Researcher: This site mixes greasy side chains, charged groups and exposed backbone, so a binder must bury the first without stranding the rest. The target is a bacterial pyridoxamine 5'-phosphate oxidase putative domain-containing protein, and the binder is a 63-residue minibinder.

Target: MEIRHSADELLGRFKRGSTGILGTVNTNTNESRLRVMYYGVDDDFNCYMMSTKGSPKVEQISMCSSVAFLIFVVEEPYDLSWEIEVNGQAVFLDNDSEIQIALKTMMDRNPFADVALESGITRQFDFFKLIPVTIRFRIYGEALQGNEPTILEFDSNKMP

Starting binder: MISLEELLEIVKDARLLFMFPVDENTVLLFFERPDGTIIIPNLHVDDDGNLTIEVHEAKRKKR

The predicted pose of the binder on its target:
Amino acid sequence: MEIRHSADELLGRFKRGSTGILGTVNTNTNESRLRVMYYGVDDDFNCYMMSTKGSPKVEQISMCSSVAFLIFVVEEPYDLSWEIEVNGQAVFLDNDSEIQIALKTMMDRNPFADVALESGITRQFDFFKLIPVTIRFRIYGEALQGNEPTILEFDSNKMP
Amino acid sequence: MISLEELLEIVKDARLLFMFPVDENTVLLFFERPDGTIIIPNLHVDDDGNLTIEVHEAKRKKR
Repeated sequence: MEIRHSADELLGRFKRGSTGILGTVNTNTNESRLRVMYYGVDDDFNCYMMSTKGSPKVEQISMCSSVAFLIFVVEEPYDLSWEIEVNGQAVFLDNDSEIQIALKTMMDRNPFADVALESGITRQFDFFKLIPVTIRFRIYGEALQGNEPTILEFDSNKMP
Repeated sequence: MISLEELLEIVKDARLLFMFPVDENTVLLFFERPDGTIIIPNLHVDDDGNLTIEVHEAKRKKR
């Protein structure tokens, strides 16, 4: 096993990003779907996201909670570019306490989570938490030299 | 639900404090009016390409 990067480094990189690509499966058609999502990540690598109620992605997650999430960041020079890929389970949040945590995580550097909750606008959205099972991290220059990605594995017994 | 022209009138004296891009079709804006009211437009483009705007509001508590 050749682990080149620490979990703390991966978490720091994960927290610097703001958007990624969420992959879901439409189980009726067996079609994989992708879209850009704004996210927040906590210290346990859980990602919080929100989506308009009734959207296709919400329906797809409710039918198949196994999802993928990818952050891709272009650096200068390009060989320092990197990605984090998460495979995990999406769980909808259904109480105000959990929703407040999600909002604070997604709006981490901004004090508007409480205002959003008080306004009632959050009722227009479903909130969900991506609980990681596996996270893969690679820096493209290292990958080009034949190095394997850094992999974090998560204990499924800690899922809520 | 309001038009874009109605939104511009509602926020004409307000300042934009924060923009939160929710996902591929949706952004939340946070405006502050002079009286301290926070106006939160939810701007959403539906599957047909139509812009929908729902406006919510709250008072921001001073800390």

Modeller: All structures and mutation effects here are inferred by computation, not measured. Each trial mutates the binder and is compared with the current lead, initially the starting design.

Researcher: What about p.Leu28Phe, p.Phe30Asn, p.Glu54Ile and p.Arg60Ala? On the target, Leu28 touches Ile121 and Phe125, Phe30 touches Phe112 and Ala116, and Glu54 hydrogen-bonds to Gln124. Arg60 has no steady partner.

Modeller: Predicted affinity is far lower, and no reliable complex emerges. Putting polar asparagine against a greasy patch is one plausible cause.

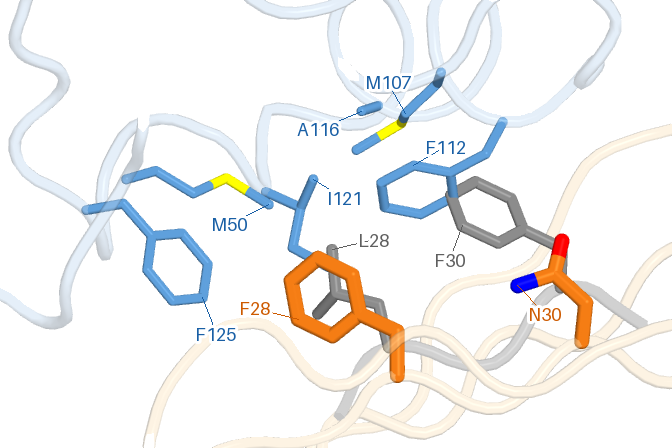
Mutations p.Leu28Phe and p.Phe30Asn near target Phe112, Ala116, Ile121 and Phe125, with old side chains gray, new ones orange and target residues blue. Throughout, dashed lines are the polar contacts of just the one model drawn; the text goes by what most predictions agree on, which may be fewer bonds.

Researcher: And p.Asn42Tyr? The asparagine rests on target Ile121 and hydrogen-bonds to Gln124.

Modeller: It is expected to reduce affinity. The binder's placement becomes uncertain; perhaps the rigid ring does not fit.

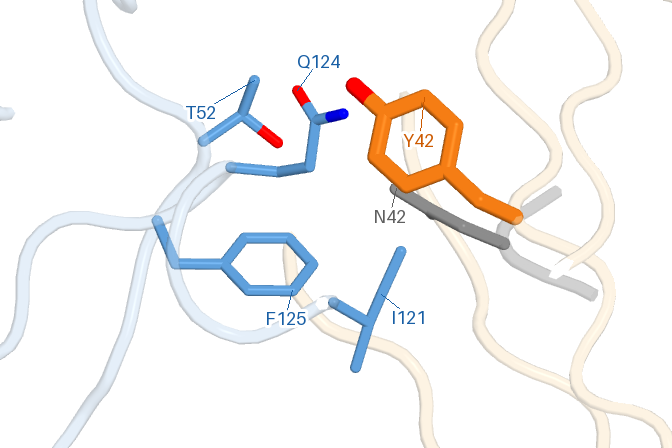
Mutation p.Asn42Tyr near target Ile121, Gln124 and Phe125.

Researcher: Met19 makes no consistent target contact. What does p.Met19Glu do?

Modeller: It is predicted to boost binding and becomes the current lead. The glutamate has no steady partner either, so contacts do not explain the gain.

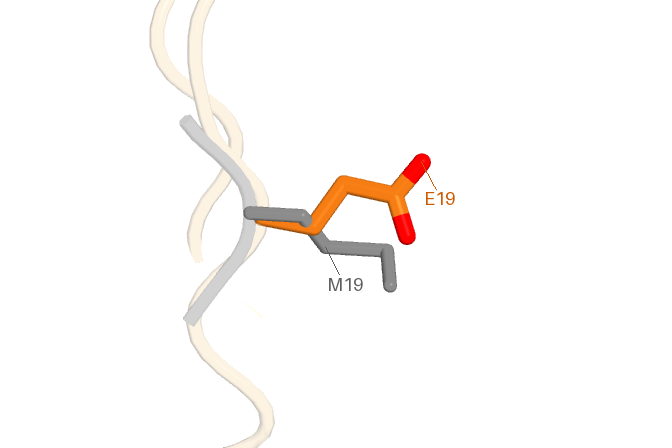
Mutation p.Met19Glu, with no target residue close enough to draw.

Researcher: Next come p.Phe18Asp, p.Glu54Val, p.His56Glu and p.Arg63Gln. Phe18 touches target Phe112. Glu54 and His56 hydrogen-bond to target Gln124, and His56 also meets Ile121 and the Ser119 backbone. Arg63 has no regular contact.

Modeller: Predicted affinity is higher, and all four carry forward. Asp18 stays against target Phe112 and hydrogen-bonds to Asn110. Val54 lies against target Gln124, and Glu56 against Ser119 and Ile121, without the old hydrogen bonds. Those bonds seem dispensable, though no single mutation can take the credit.

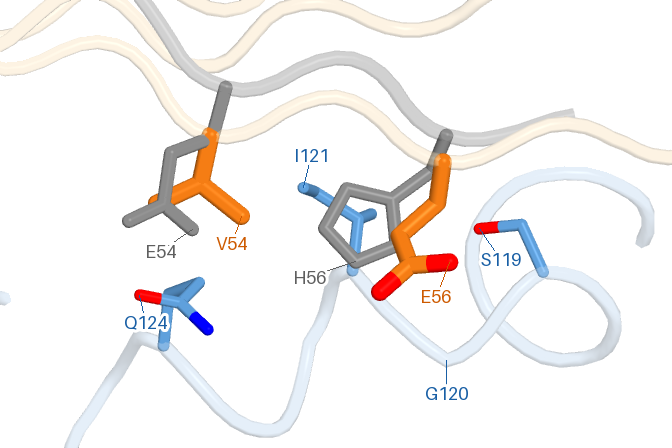
Mutations p.His56Glu and p.Glu54Val near target Ser119, Ile121 and Gln124.

Researcher: What of p.Phe20Asp, p.Ile40Val and p.Lys59Arg? Phe20 nestles among target Tyr38, Met50, Met106 and Met107. Ile40 meets target Val115 and Ile121, while Lys59 grazes Val115 and Glu118.

Modeller: These are predicted to diminish binding sharply. Asp20 keeps only target Met107, Val40 loses Val115, and binder Val22 loses its backbone hydrogen bond to target Tyr38. A charge in that hydrophobic pocket is the likeliest culprit.

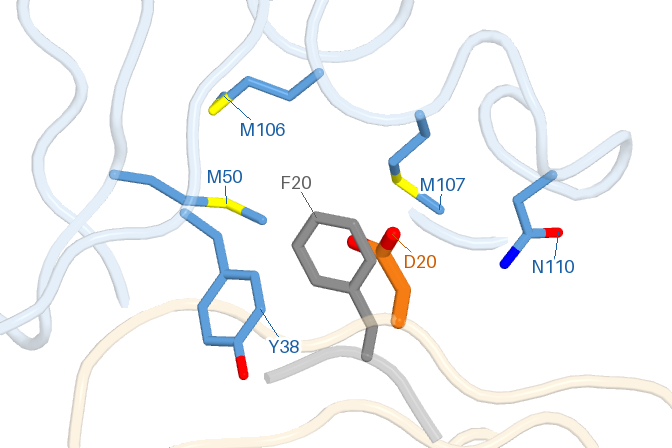
Mutation p.Phe20Asp near target Tyr38, Met50, Met106 and Met107.

Researcher: And p.Glu24Met? Glu24 touches target Arg35, bonds backbone to backbone with Val36, and forms a salt bridge with Lys57.

Modeller: Predicted affinity is much lower. Met24 lies against target Val36 and Tyr38, but the salt bridge and backbone bond vanish, as does binder Val22's backbone bond. The acid probably holds this stretch in place.

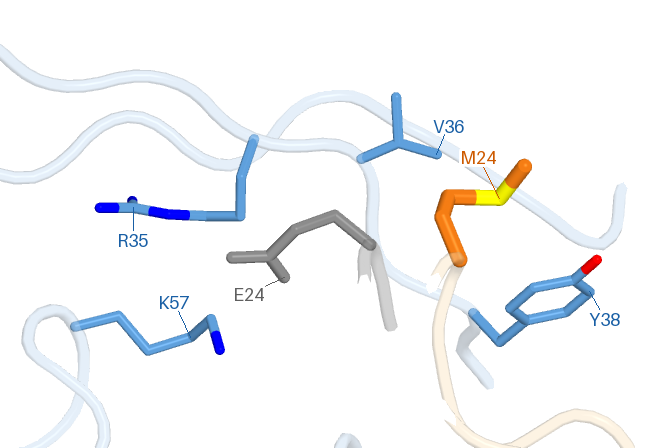
Mutation p.Glu24Met near target Arg35, Val36, Tyr38 and Lys57.

Researcher: Consider p.Asp18Gly, p.Ile40Val, p.Glu57Thr and p.Arg60Ala. On the target, Asp18 meets Asn110 and Phe112, Ile40 meets Val115 and Ile121, Glu57 brushes Ser119, and Arg60 now touches Phe112.

Modeller: Predicted affinity is essentially unchanged, so the current lead stays. Gly18 loses the hydrogen bond, Ala60 loses contact, and Val40 trades target Val115 for Ser119. These positions appear tolerant, unless the effects cancel.

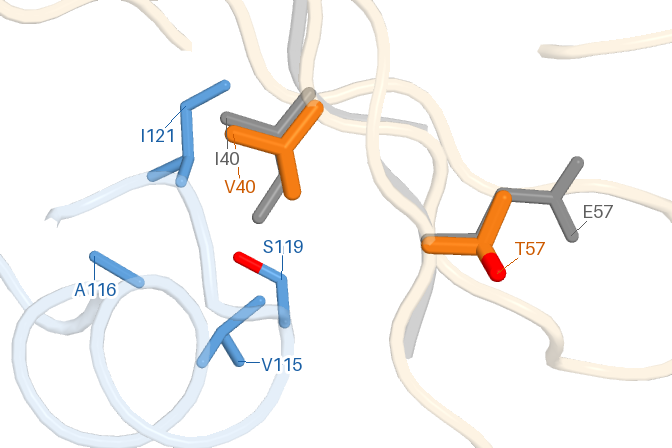
Mutations p.Ile40Val and p.Glu57Thr near target Val115, Ser119 and Ile121.

Researcher: Pro21 sits against target Tyr38. How does p.Pro21Met fare?

Modeller: It is expected to reduce affinity. Methionine keeps that contact, but binder Val22 and Glu24 lose their backbone bonds to the target. Proline's ring restricts the backbone and may shape it for pairing.

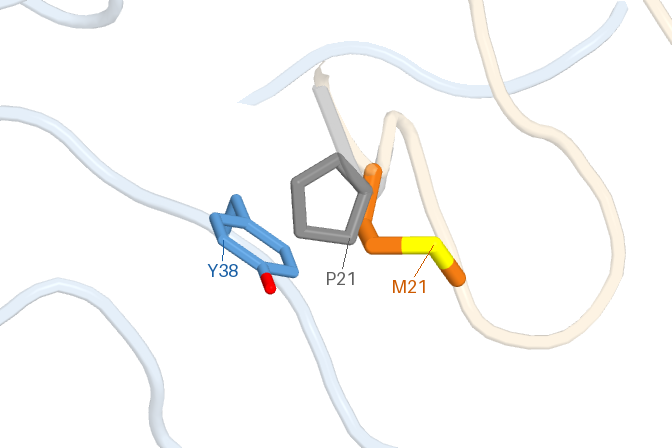
Mutation p.Pro21Met beside target Tyr38.

Researcher: What about p.Val22Ile, p.Asp47Leu, p.Val54Leu and p.Arg60Met? Besides its backbone bond, Val22 touches target Met50 and Phe125. The others touch target Pro56, Gln124 and Phe112, respectively.

Modeller: Together they are predicted to diminish binding greatly. Those contacts persist and Met60 adds target Pro111 and Val115, although binder Phe20 loses target Tyr38. Crowding is possible, but the contacts hardly explain so large a drop.

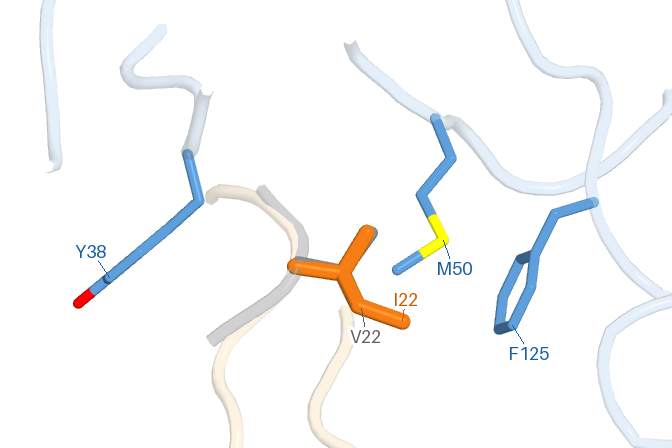
Mutation p.Val22Ile near target Tyr38, Met50 and Phe125.

Researcher: And p.Leu17Val, p.Val54Ile and p.Glu56Ile? On the target, Leu17 touches Phe112, Val54 touches Gln124, and Glu56 touches Ser119 and Ile121.

Modeller: Predicted affinity is lower. Each replacement keeps its partners, but binder Asn42, Asp47 and Ala58 lose some packing. The branched side chains may nudge the sheet out of position.

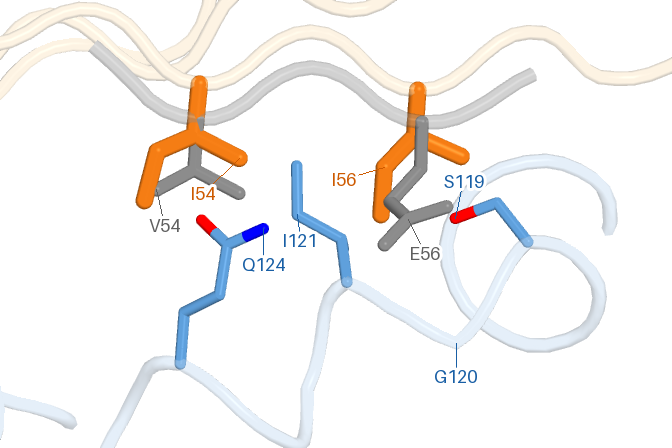
Mutations p.Glu56Ile and p.Val54Ile near target Ser119, Ile121 and Gln124.

Researcher: Take p.Glu24Ser, p.His44Lys, p.Glu57Gln and p.Lys61Asn. Glu24 engages target Arg35, Val36 and Lys57, and His44 hydrogen-bonds to target Thr52. The other two skim target Ser119 and Glu118.

Modeller: The set is expected to reduce affinity severely. Ser24 merely grazes target Val36, and Lys44 touches Thr52 without a hydrogen bond. As with methionine at 24, the lost salt bridge is a likely contributor.

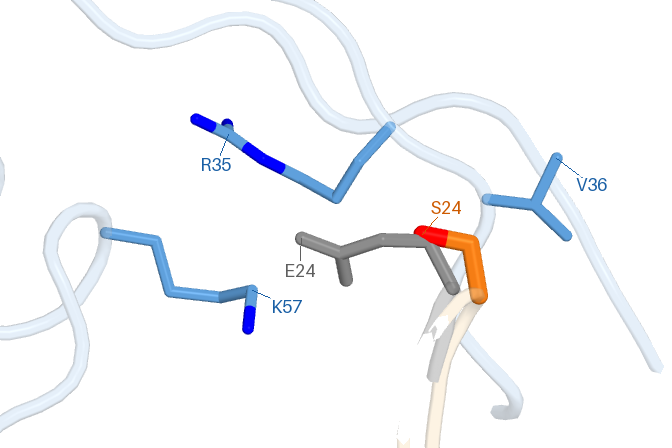
Mutation p.Glu24Ser near target Arg35, Val36 and Lys57.

Researcher: How about p.Phe30Val, p.Ile38Val and p.Glu57Leu? On the target, Phe30 now contacts Met107 and Phe112, Ile38 contacts Val115, and Glu57 brushes Ser119.

Modeller: Predicted affinity is far lower. Val30 no longer reaches target Met107, while the other two keep their partners. The smaller side chains probably leave the hydrophobic patch underfilled.

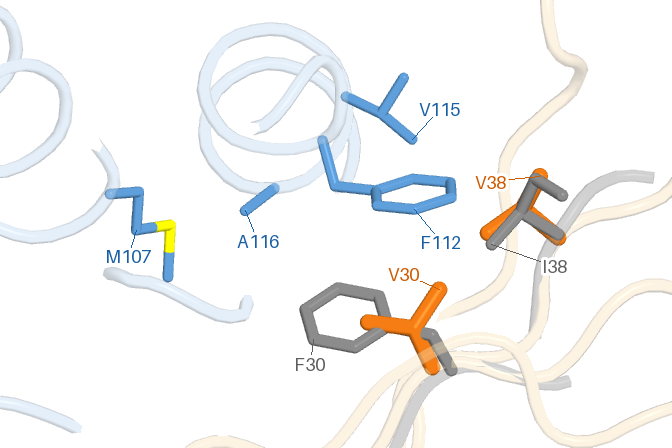
Mutations p.Phe30Val and p.Ile38Val near target Met107, Phe112 and Val115.

Researcher: And p.Phe30Tyr, p.Ile40Ser, p.Asp47Glu and p.Ala58Met? Phe30 and Ile40 cover target Met107, Phe112, Val115 and Ile121. Asp47 touches target Pro56, and Ala58 touches Glu118 and Ser119.

Modeller: A steep fall in affinity is predicted, with no dependable binding arrangement. Burying new hydroxyl groups against nonpolar surface could be responsible.

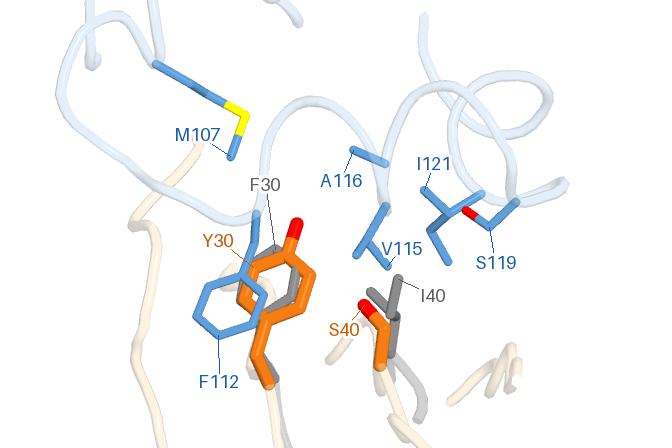
Mutations p.Phe30Tyr and p.Ile40Ser near target Met107, Phe112, Val115 and Ile121.

Researcher: Asp23 touches target Met37, hydrogen-bonds to Ser51 and forms a salt bridge with Lys57. What follows from p.Asp23Val?

Modeller: It is predicted to diminish binding strongly. Valine keeps only target Met37. Binder Glu24 also loses its salt bridge, and binder Thr26 its hydrogen bond to target Thr52, suggesting that the aspartate organizes a wider polar network.

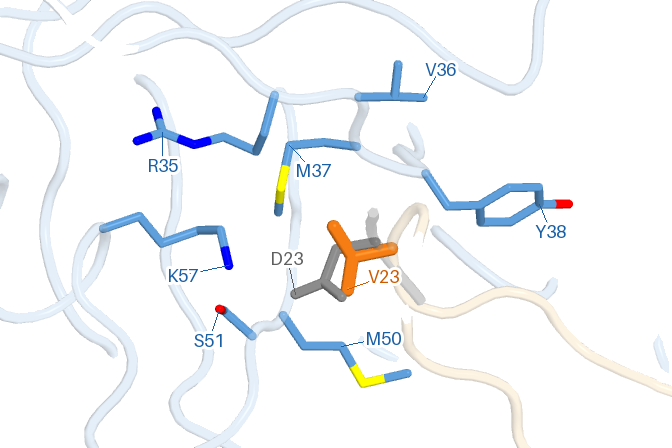
Mutation p.Asp23Val near target Met37, Ser51 and Lys57.

Researcher: What about p.Ile38Tyr, p.Ile40Val and p.Asn42Met? On the target, Ile38 meets Val115, Ile40 meets Val115 and Ile121, and Asn42 now meets Ile121 and Phe125.

Modeller: They are expected to enhance affinity and become the current lead. Binder Tyr38 adds target Phe112, Val40 trades Val115 for Ser119, and Met42 adds Gln124. Broader hydrophobic coverage may explain it, with flexible methionine fitting where tyrosine at 42 apparently does not, but the contributions cannot be separated.

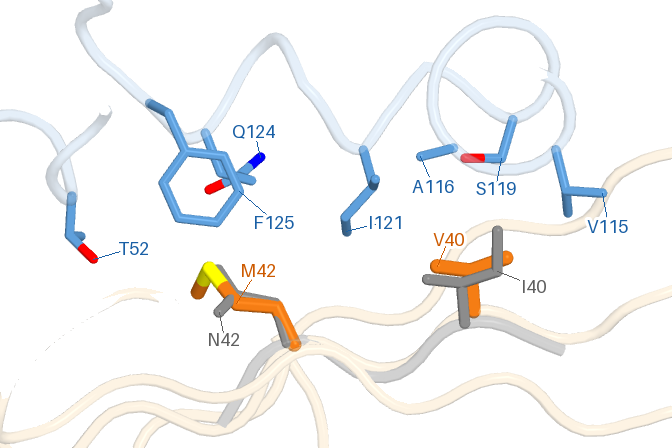
Mutations p.Asn42Met and p.Ile40Val near target Ser119, Ile121, Gln124 and Phe125.

Researcher: Consider p.Asp18Glu, p.Leu28Met, p.Phe30Ile and p.Val40Ala. On the target, Asp18 meets Asn110 and Phe112, Leu28 meets Ile121 and Phe125, and Val40 meets Ser119 and Ile121. Phe30 spans Met107, Phe112, Val115 and Ala116.

Modeller: Predicted affinity is much lower. Met28 picks up target Met107 and Ala116 as Ile30 loses them, Ala40 loses Ser119, and binder Val22's backbone bond disappears. The rearranged packing seems a poor substitute for the ring.

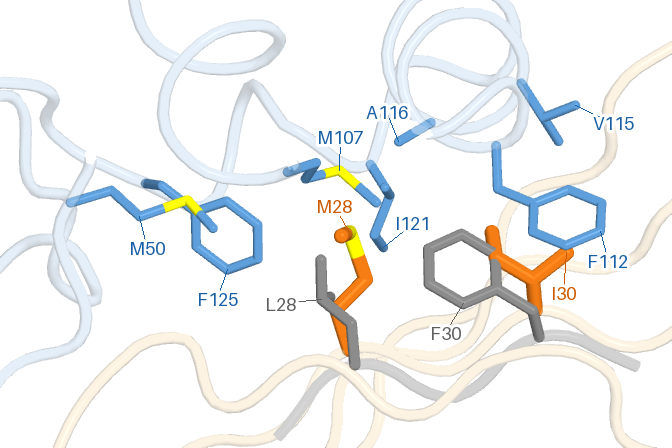
Mutations p.Leu28Met and p.Phe30Ile near target Met107, Phe112, Ala116 and Phe125.

Researcher: And p.Leu17Ile, p.Phe30Met and p.Lys61Gly? Leu17 touches target Phe112, Phe30 covers that same patch, and Lys61 grazes target Asp114.

Modeller: These are expected to reduce affinity. Ile17 and Gly61 lose contact, and Met30 gives up target Met107 and Ala116 for Pro111. A new salt bridge from binder Asp18 to target Arg109 apparently cannot offset the lost packing.

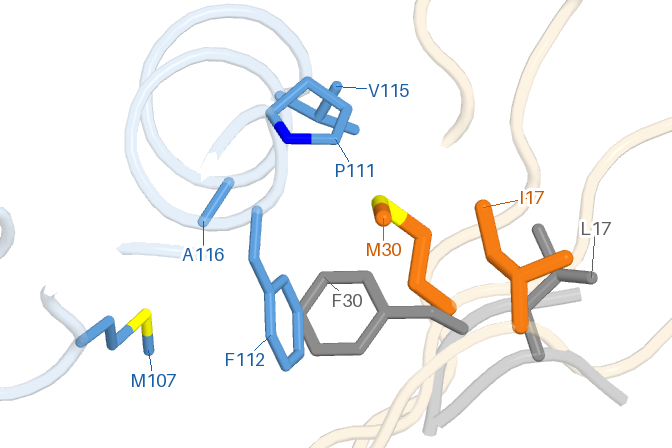
Mutations p.Phe30Met and p.Leu17Ile near target Met107, Pro111, Phe112 and Ala116.

Researcher: Which design comes out best?

Modeller: The current lead, whose predicted affinity is far higher than the starting design's. It carries p.Phe18Asp, p.Met19Glu, p.Ile38Tyr, p.Ile40Val, p.Asn42Met, p.Glu54Val, p.His56Glu and p.Arg63Gln.

Final binder: MISLEELLEIVKDARLLDEFPVDENTVLLFFERPDGTYIVPMLHVDDDGNLTIVVEEAKRKKQ

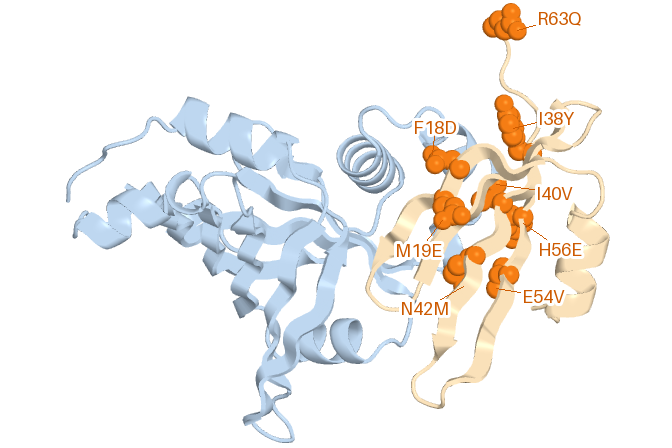
The final complex, with the target pale blue, the binder pale orange and side chains that differ from the start as orange spheres.

Researcher: So what does this target want?

Modeller: The predictions favor binder acids at 23 and 24 facing target Lys57, with proline at 21 supporting the backbone bonds from 22 and 24. They favor phenylalanine at binder 20, among the target's methionines, and at 30, against target Phe112. Binder Leu28, Tyr38, Val40 and Met42 extend the nonpolar cover over target Val115, Ile121 and Phe125. Evidence for these hydrophobic choices comes from combined mutations, so it is less direct. The predictions argue against removing either acid, replacing the proline, shrinking or adding polarity to the phenylalanines, and putting tyrosine at 42.